User: The target is ubiquitin-related modifier 1 homolog from Dictyostelium discoideum: MKVKIELSGGLELLFDKKKVHEIEFSDKNEIPLKDLILYMRDNLLKERSELFVVDDTVRPGILVLINDADWELFGGISYNVEDKDTIIFISTLHGG

The starting nanobody is: DVQLVESGGGLVQPGGSLRLSCVASGFSISDGDGGWVRQAPGKGLEWVSYILSSGFTVYADSVEGRFAISRDNAKNTLYLQMNRLKPEDTAVYYCAKEYVDPDDDPDYVEWIAGQGTQVTVSS

Where do they meet?

Model: Numbering each chain sequentially, nanobody residues 107 to 109 pair backbones with target Lys17, Lys19 and Val20, while the binder's Asp33, Glu98 and Glu110 form salt bridges to those lysines. Binder Tyr50, Leu52, Phe56 and Val58 cover the target's hydrophobic Leu63, Leu65 and Ile90. All structures and binding effects here are computed, not measured.

User: What affinity change is expected from mutating the nanobody's valine 100 to tyrosine, glutamate 110 to aspartate and tryptophan 111 to threonine?

Model: A slight predicted increase, making this design the reference. Tyr100 grazes target Lys19, where valine had no steady contact. Asp110 keeps the salt bridge to target Lys17, and Thr111 the hydrogen bond to target Glu12. No single mutation can take the credit.

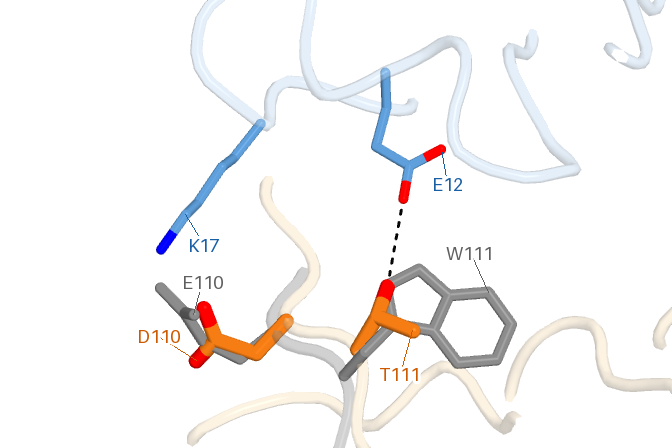
Tryptophan 111 to threonine and glutamate 110 to aspartate, with old side chains gray, new ones orange, and target Glu12 and Lys17 blue. Only one of the repeated predictions is pictured each time, with dashes for its possible hydrogen bonds; the discussion ignores those that don't recur across predictions.

User: Characterise the effect of valine 109 to leucine.

Model: Very unfavourable: predicted binding suffers badly. Valine rests against target Glu12 and Lys19 and bonds backbones with Lys17. With leucine, no reliable complex emerges, perhaps because the longer side chain disturbs that pairing.

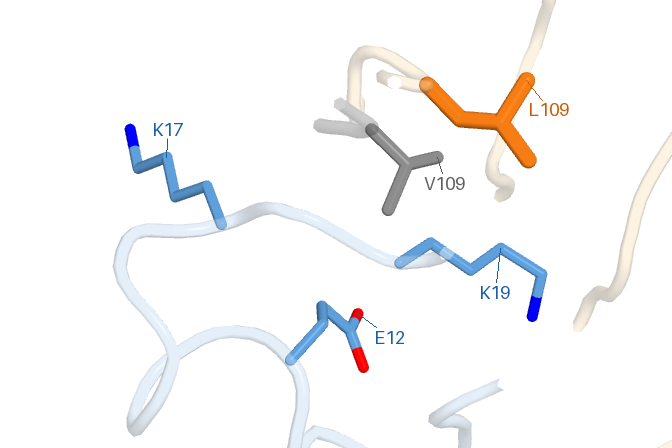
Valine 109 to leucine, with target Glu12, Lys17 and Lys19.

User: Does valine 58 to isoleucine improve binding?

Model: No, the prediction is roughly neutral. Contact shifts from target Leu63 to Leu65, apparently an even hydrophobic trade. New contacts elsewhere with target His94 bring no clear benefit, and valine stays.

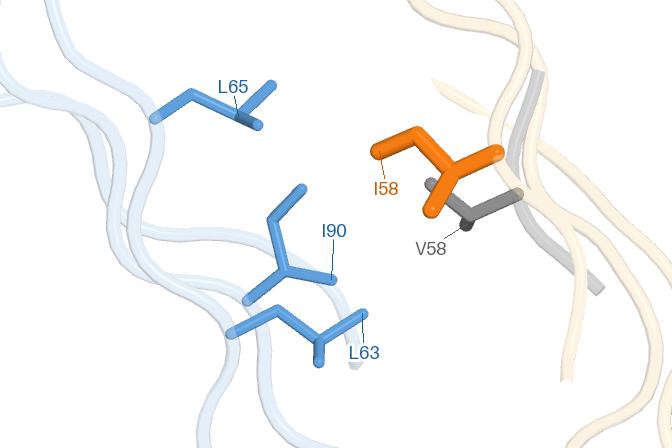
Valine 58 to isoleucine, with target Leu63, Leu65 and Ile90.

User: Will the target be bound less tightly after glutamate 98 to leucine?

Model: Yes, far less tightly, as modelled, and the binder's placement becomes uncertain. Leucine cannot form glutamate's salt bridge with target Lys19, which probably outweighs any repulsion from nearby target Glu12.

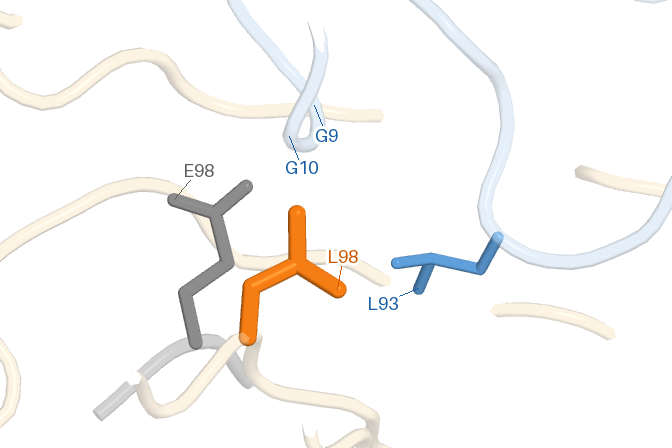
Glutamate 98 to leucine, old binder overlaid on the new pose, with target Gly9, Gly10 and Leu93.

User: Is phenylalanine 56 to lysine better, worse or the same as the reference?

Model: About the same in predicted binding, so it is not adopted. The ring's packing against target Leu65 gives way to contact with target Asp68 and a hydrogen bond to its backbone, which may compensate.

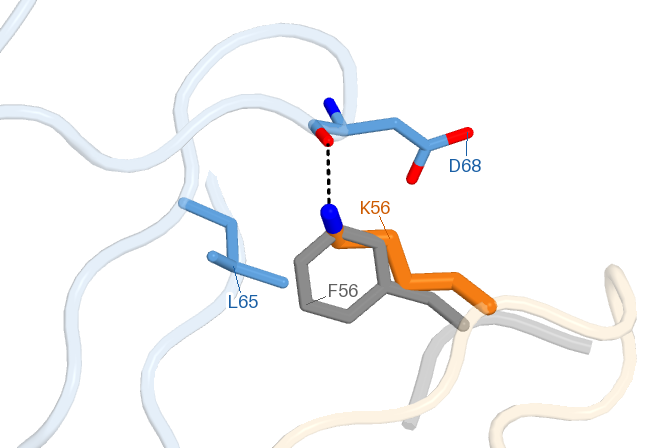
Phenylalanine 56 to lysine, with target Leu65 and Asp68.

User: What affinity change is expected for valine 109 to glutamine?

Model: A large computed decrease, with no dependable binding arrangement. A flexible, polar side chain seems a poor substitute for compact valine against target Glu12 and Lys19.

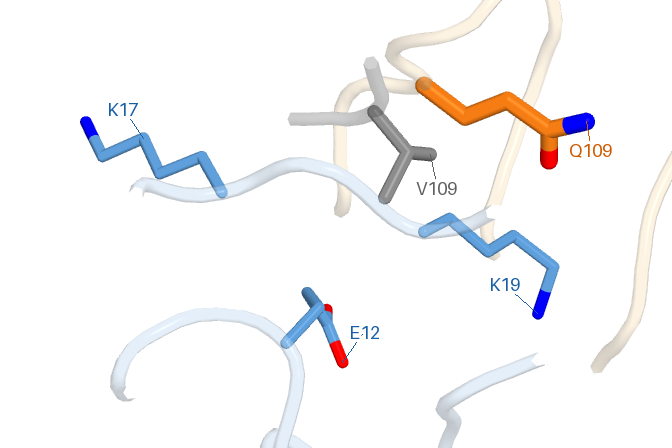
Valine 109 to glutamine, with target Glu12, Lys17 and Lys19.

User: Characterise the effect of proline 102 to aspartate.

Model: Neutral: predicted binding is essentially unaltered, and proline stays. Neither residue steadily touches the target. Binder Thr111 loses its hydrogen bond to target Glu12 at no evident cost.

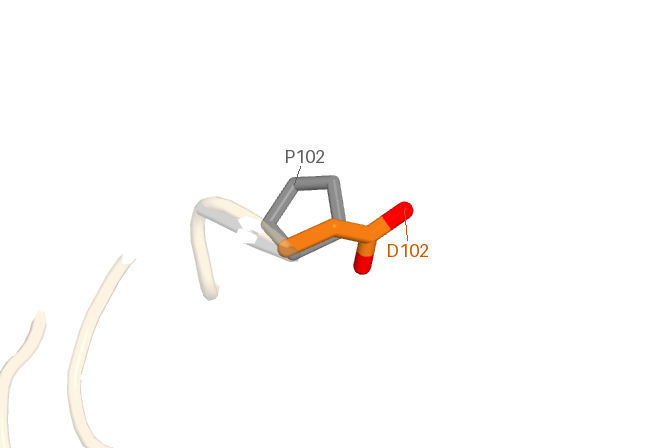
Proline 102 to aspartate, with no target residue near enough to draw.

User: Does combining aspartate 33 to glutamate, valine 58 to leucine and valine 109 to aspartate improve binding?

Model: No, predicted binding is far worse, and the complex is ill defined. The original residues contact target Ser8, Lys19, Leu63 and Glu12, among others. Asp109 might be repelled by target Glu12, but its effect is not isolated.

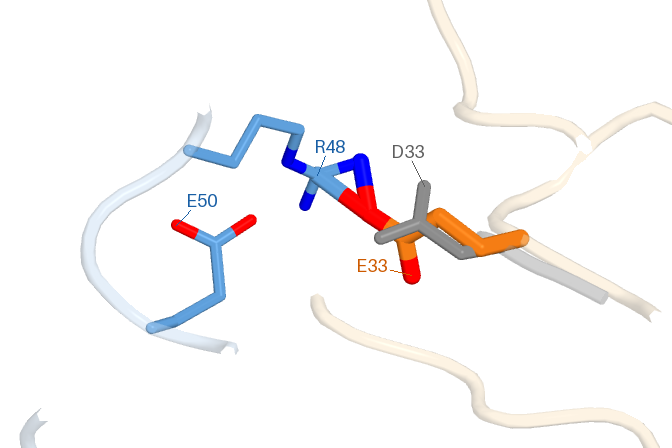
Aspartate 33 to glutamate, old binder overlaid on the new pose, with target Arg48 and Glu50.

User: Will the target be bound less tightly after tyrosine 100 to isoleucine?

Model: No, about equally tightly by prediction, so tyrosine remains. Its glancing contact with target Lys19 disappears, suggesting this position contributes little.

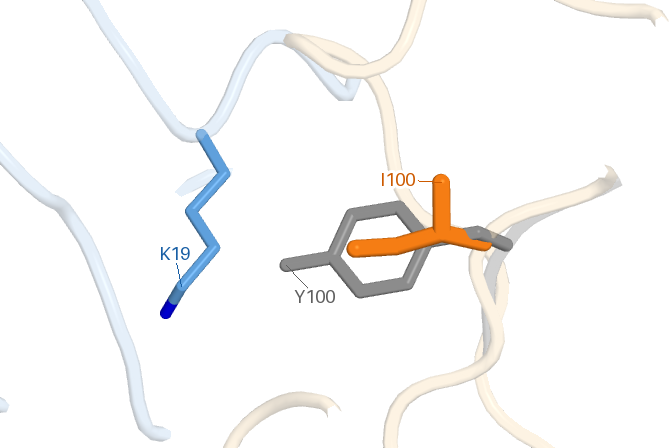
Tyrosine 100 to isoleucine, with target Lys19.

User: How does a design with leucine 52 to tryptophan, phenylalanine 56 to arginine and valine 109 to aspartate compare with the reference?

Model: Far worse in modelled binding, with no trustworthy placement. The replaced residues lie against target Ile90, Leu65 and the Glu12 and Lys19 pair, respectively. Added bulk or charge could upset any of these.

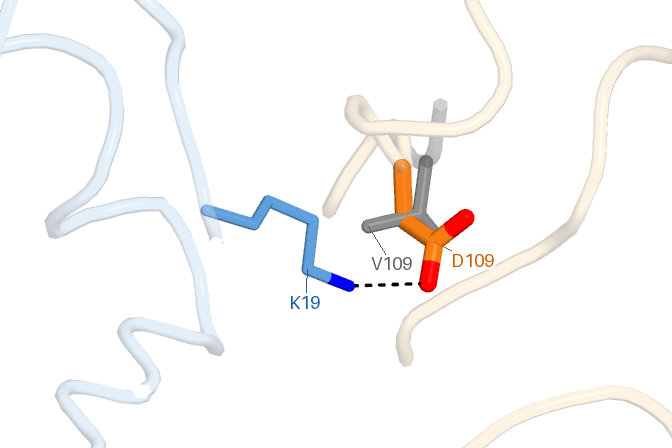
Valine 109 to aspartate, old binder overlaid on the new pose, with target Lys19.

User: What affinity change is expected for valine 109 to glycine?

Model: A large predicted decrease, leaving the pose unresolved. Glycine has no side chain to set against target Glu12 and Lys19. Since leucine and glutamine also fare badly, valine's size and strand-favouring beta branching probably both matter.

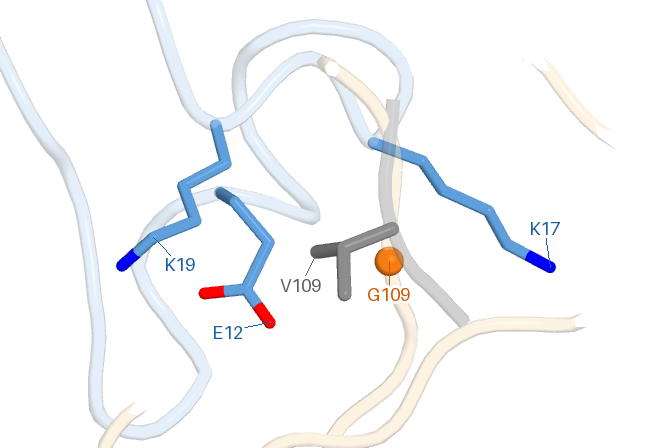
Valine 109 to glycine, with target Glu12, Lys17 and Lys19.

User: Characterise the combined effect of tyrosine 50 to leucine, aspartate 107 to leucine and tyrosine 108 to phenylalanine.

Model: Strongly unfavourable for computed binding, with no credible complex. In the reference, Tyr50 covers target Gly9 and Ile90, Asp107 pairs backbones with target Lys19 and Val20, and Tyr108 lies along target Lys17 and Lys18. The loss cannot be assigned to one mutation.

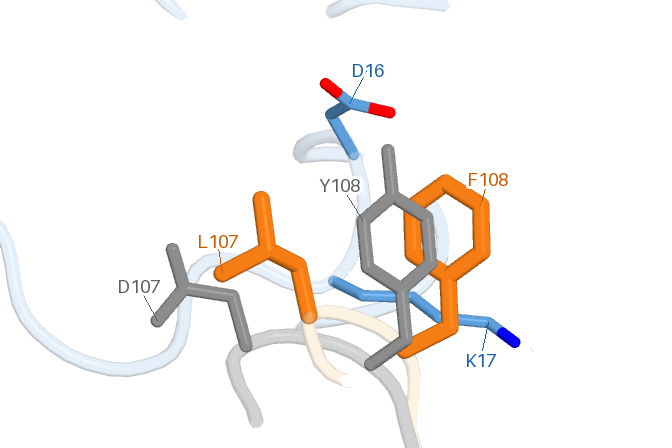
Tyrosine 108 to phenylalanine and aspartate 107 to leucine, old binder overlaid on the new pose, with target Asp16 and Lys17.

User: Does aspartate 33 to methionine improve binding?

Model: Yes, predicted binding improves, and this becomes the reference. Aspartate's hydrogen bond to target Ser8 and salt bridge to Lys19 give way to packing against target Ser8 and Ile90. Methionine plausibly extends the hydrophobic interface while binder Glu98 still pairs with the lysine.

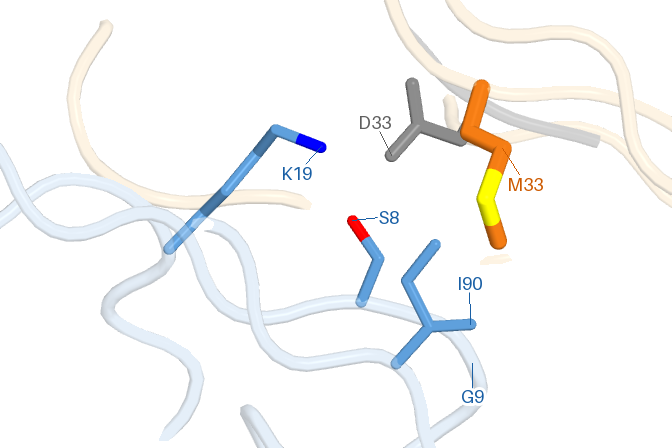
Aspartate 33 to methionine, with target Ser8, Gly9, Lys19 and Ile90.

User: Will the target be bound less tightly after serine 54 to asparagine?

Model: Yes, less tightly, as predicted. Both residues hydrogen-bond to target Asp68. Binder Phe56 loses contact with target Ala69 while binder Tyr108 gains target Asp16, so the contacts offer no clear explanation.

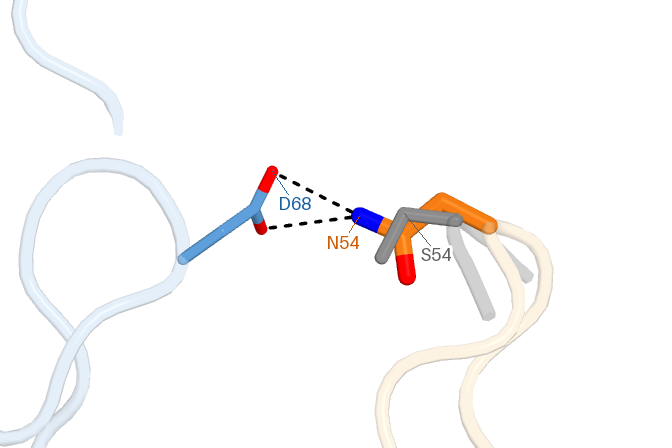
Serine 54 to asparagine, with target Asp68.

User: Is phenylalanine 56 to lysine better, worse or the same when made in the current reference?

Model: Better in predicted binding, and it is carried forward. Phenylalanine here touches target Leu65, Asp68 and Ala69. Lysine keeps only Leu65, while binder Tyr50 gains contact with target Gly9. That hardly explains the gain, but the mutation is neutral without binder Met33, so context appears to matter.

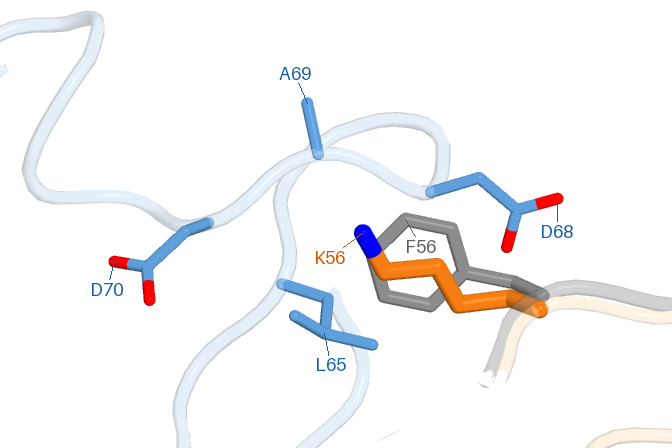
Phenylalanine 56 to lysine, with target Leu65, Asp68, Ala69 and Asp70.

User: What affinity change is expected for threonine 111 to arginine?

Model: None to speak of is predicted, so threonine stays. It only brushes target Glu12, whereas arginine forms a salt bridge there and touches target Gly10 and Leu13. Binder Tyr50's lost contact with target Gly9 may offset this.

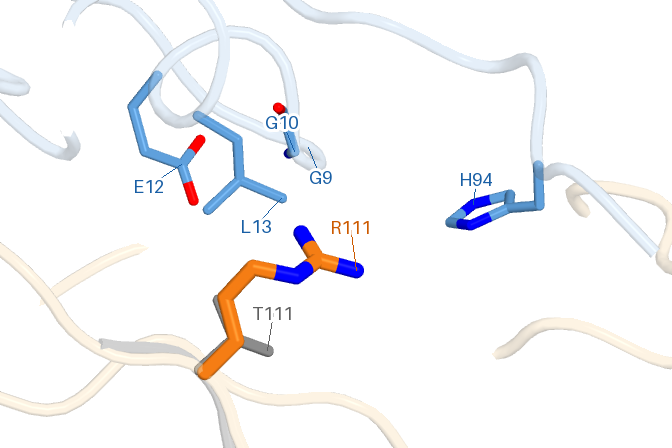
Threonine 111 to arginine, with target Gly9, Gly10, Glu12, Leu13 and His94.

User: Characterise the combined effect of glutamate 98 to tryptophan, aspartate 110 to serine and threonine 111 to lysine.

Model: Very unfavourable: modelled binding falls sharply, and the pose changes. The salt bridges to target Lys19 and Lys17 vanish. Trp98 instead meets target Gly9 and Ser91 to Leu93, Ser110 touches target Leu93, and Lys111 has no steady partner. Losing both acids may unseat the binder, though the mutations are not separated.

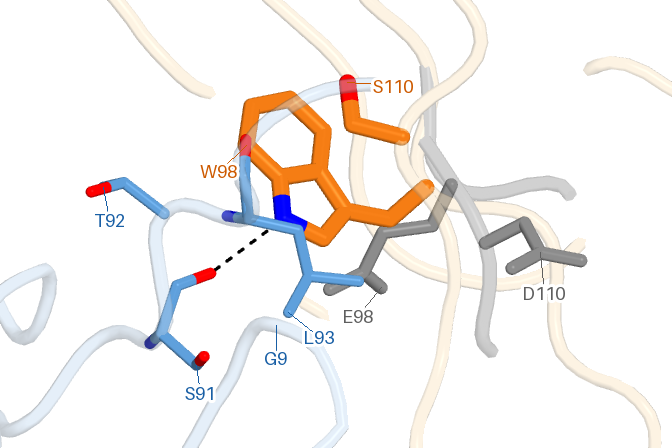
Glutamate 98 to tryptophan and aspartate 110 to serine, old binder overlaid on the new pose, with target Gly9, Ser91, Thr92 and Leu93.

User: Does aspartate 110 to tyrosine improve binding?

Model: No, it makes predicted binding far worse, with no convincing pose. Aspartate and glutamate here both pair with target Lys17, so the negative charge probably matters.

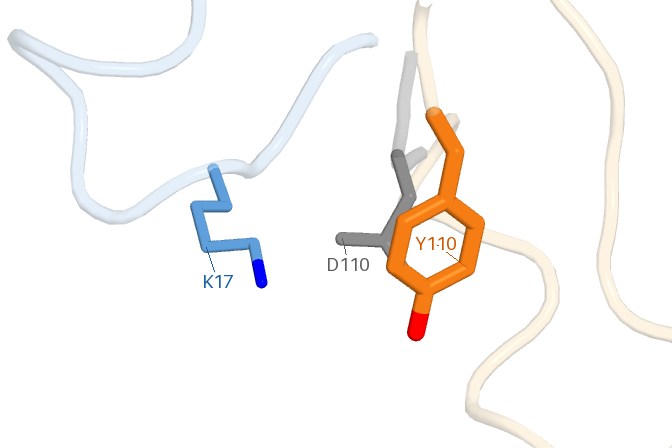
Aspartate 110 to tyrosine, with target Lys17.

User: Will the target be bound less tightly after aspartate 107 to serine?

Model: No, about equally tightly, as computed, and aspartate stays. Serine keeps the contact with target Lys18 and the backbone hydrogen bonds to Lys19 and Val20, which likely matter more than charge here.

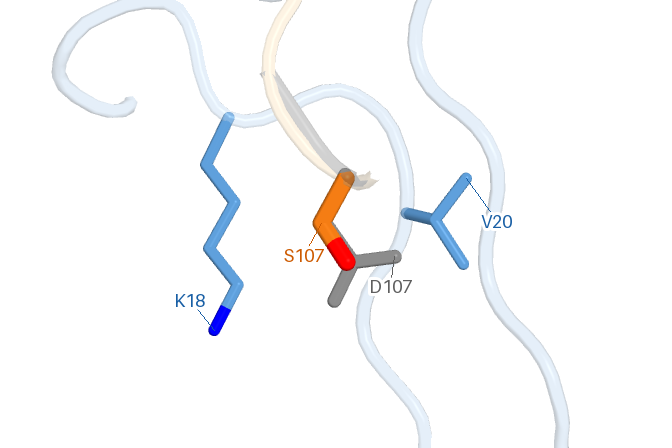
Aspartate 107 to serine, with target Lys18 and Val20.

User: Which design comes out best?

Model: The nanobody carrying Met33, Lys56, Tyr100, Asp110 and Thr111: DVQLVESGGGLVQPGGSLRLSCVASGFSISDGMGGWVRQAPGKGLEWVSYILSSGKTVYADSVEGRFAISRDNAKNTLYLQMNRLKPEDTAVYYCAKEYYDPDDDPDYVDTIAGQGTQVTVSS

It is predicted to bind far better than the starting design, with moderate confidence in the interface.

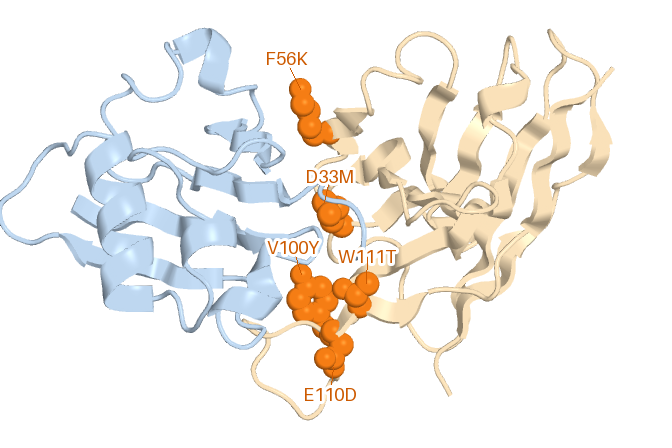
The final complex, target pale blue and binder pale orange, with side chains that differ from the start as orange spheres.

User: What does this target want from a binder?

Model: The predictions favour backbone pairing along target Lys17 to Val20, with valine at binder position 109 and acids at 98 and 110 facing target Lys19 and Lys17. They also favour hydrophobic cover: binder Met33, Tyr50 and Leu52 over target Ile90, and binder Trp47 and Val58 over target Leu63. Binder Ser54 suits target Asp68, and, alongside Met33, lysine suits position 56 against target Leu65.

Binder positions 58, 100, 102, 107 and 111 tolerate the single mutations tried, and extra contacts alone do not ensure a predicted gain. The predictions argue against replacing the binder's Val109, removing either acid at 98 or 110, or putting asparagine at 54.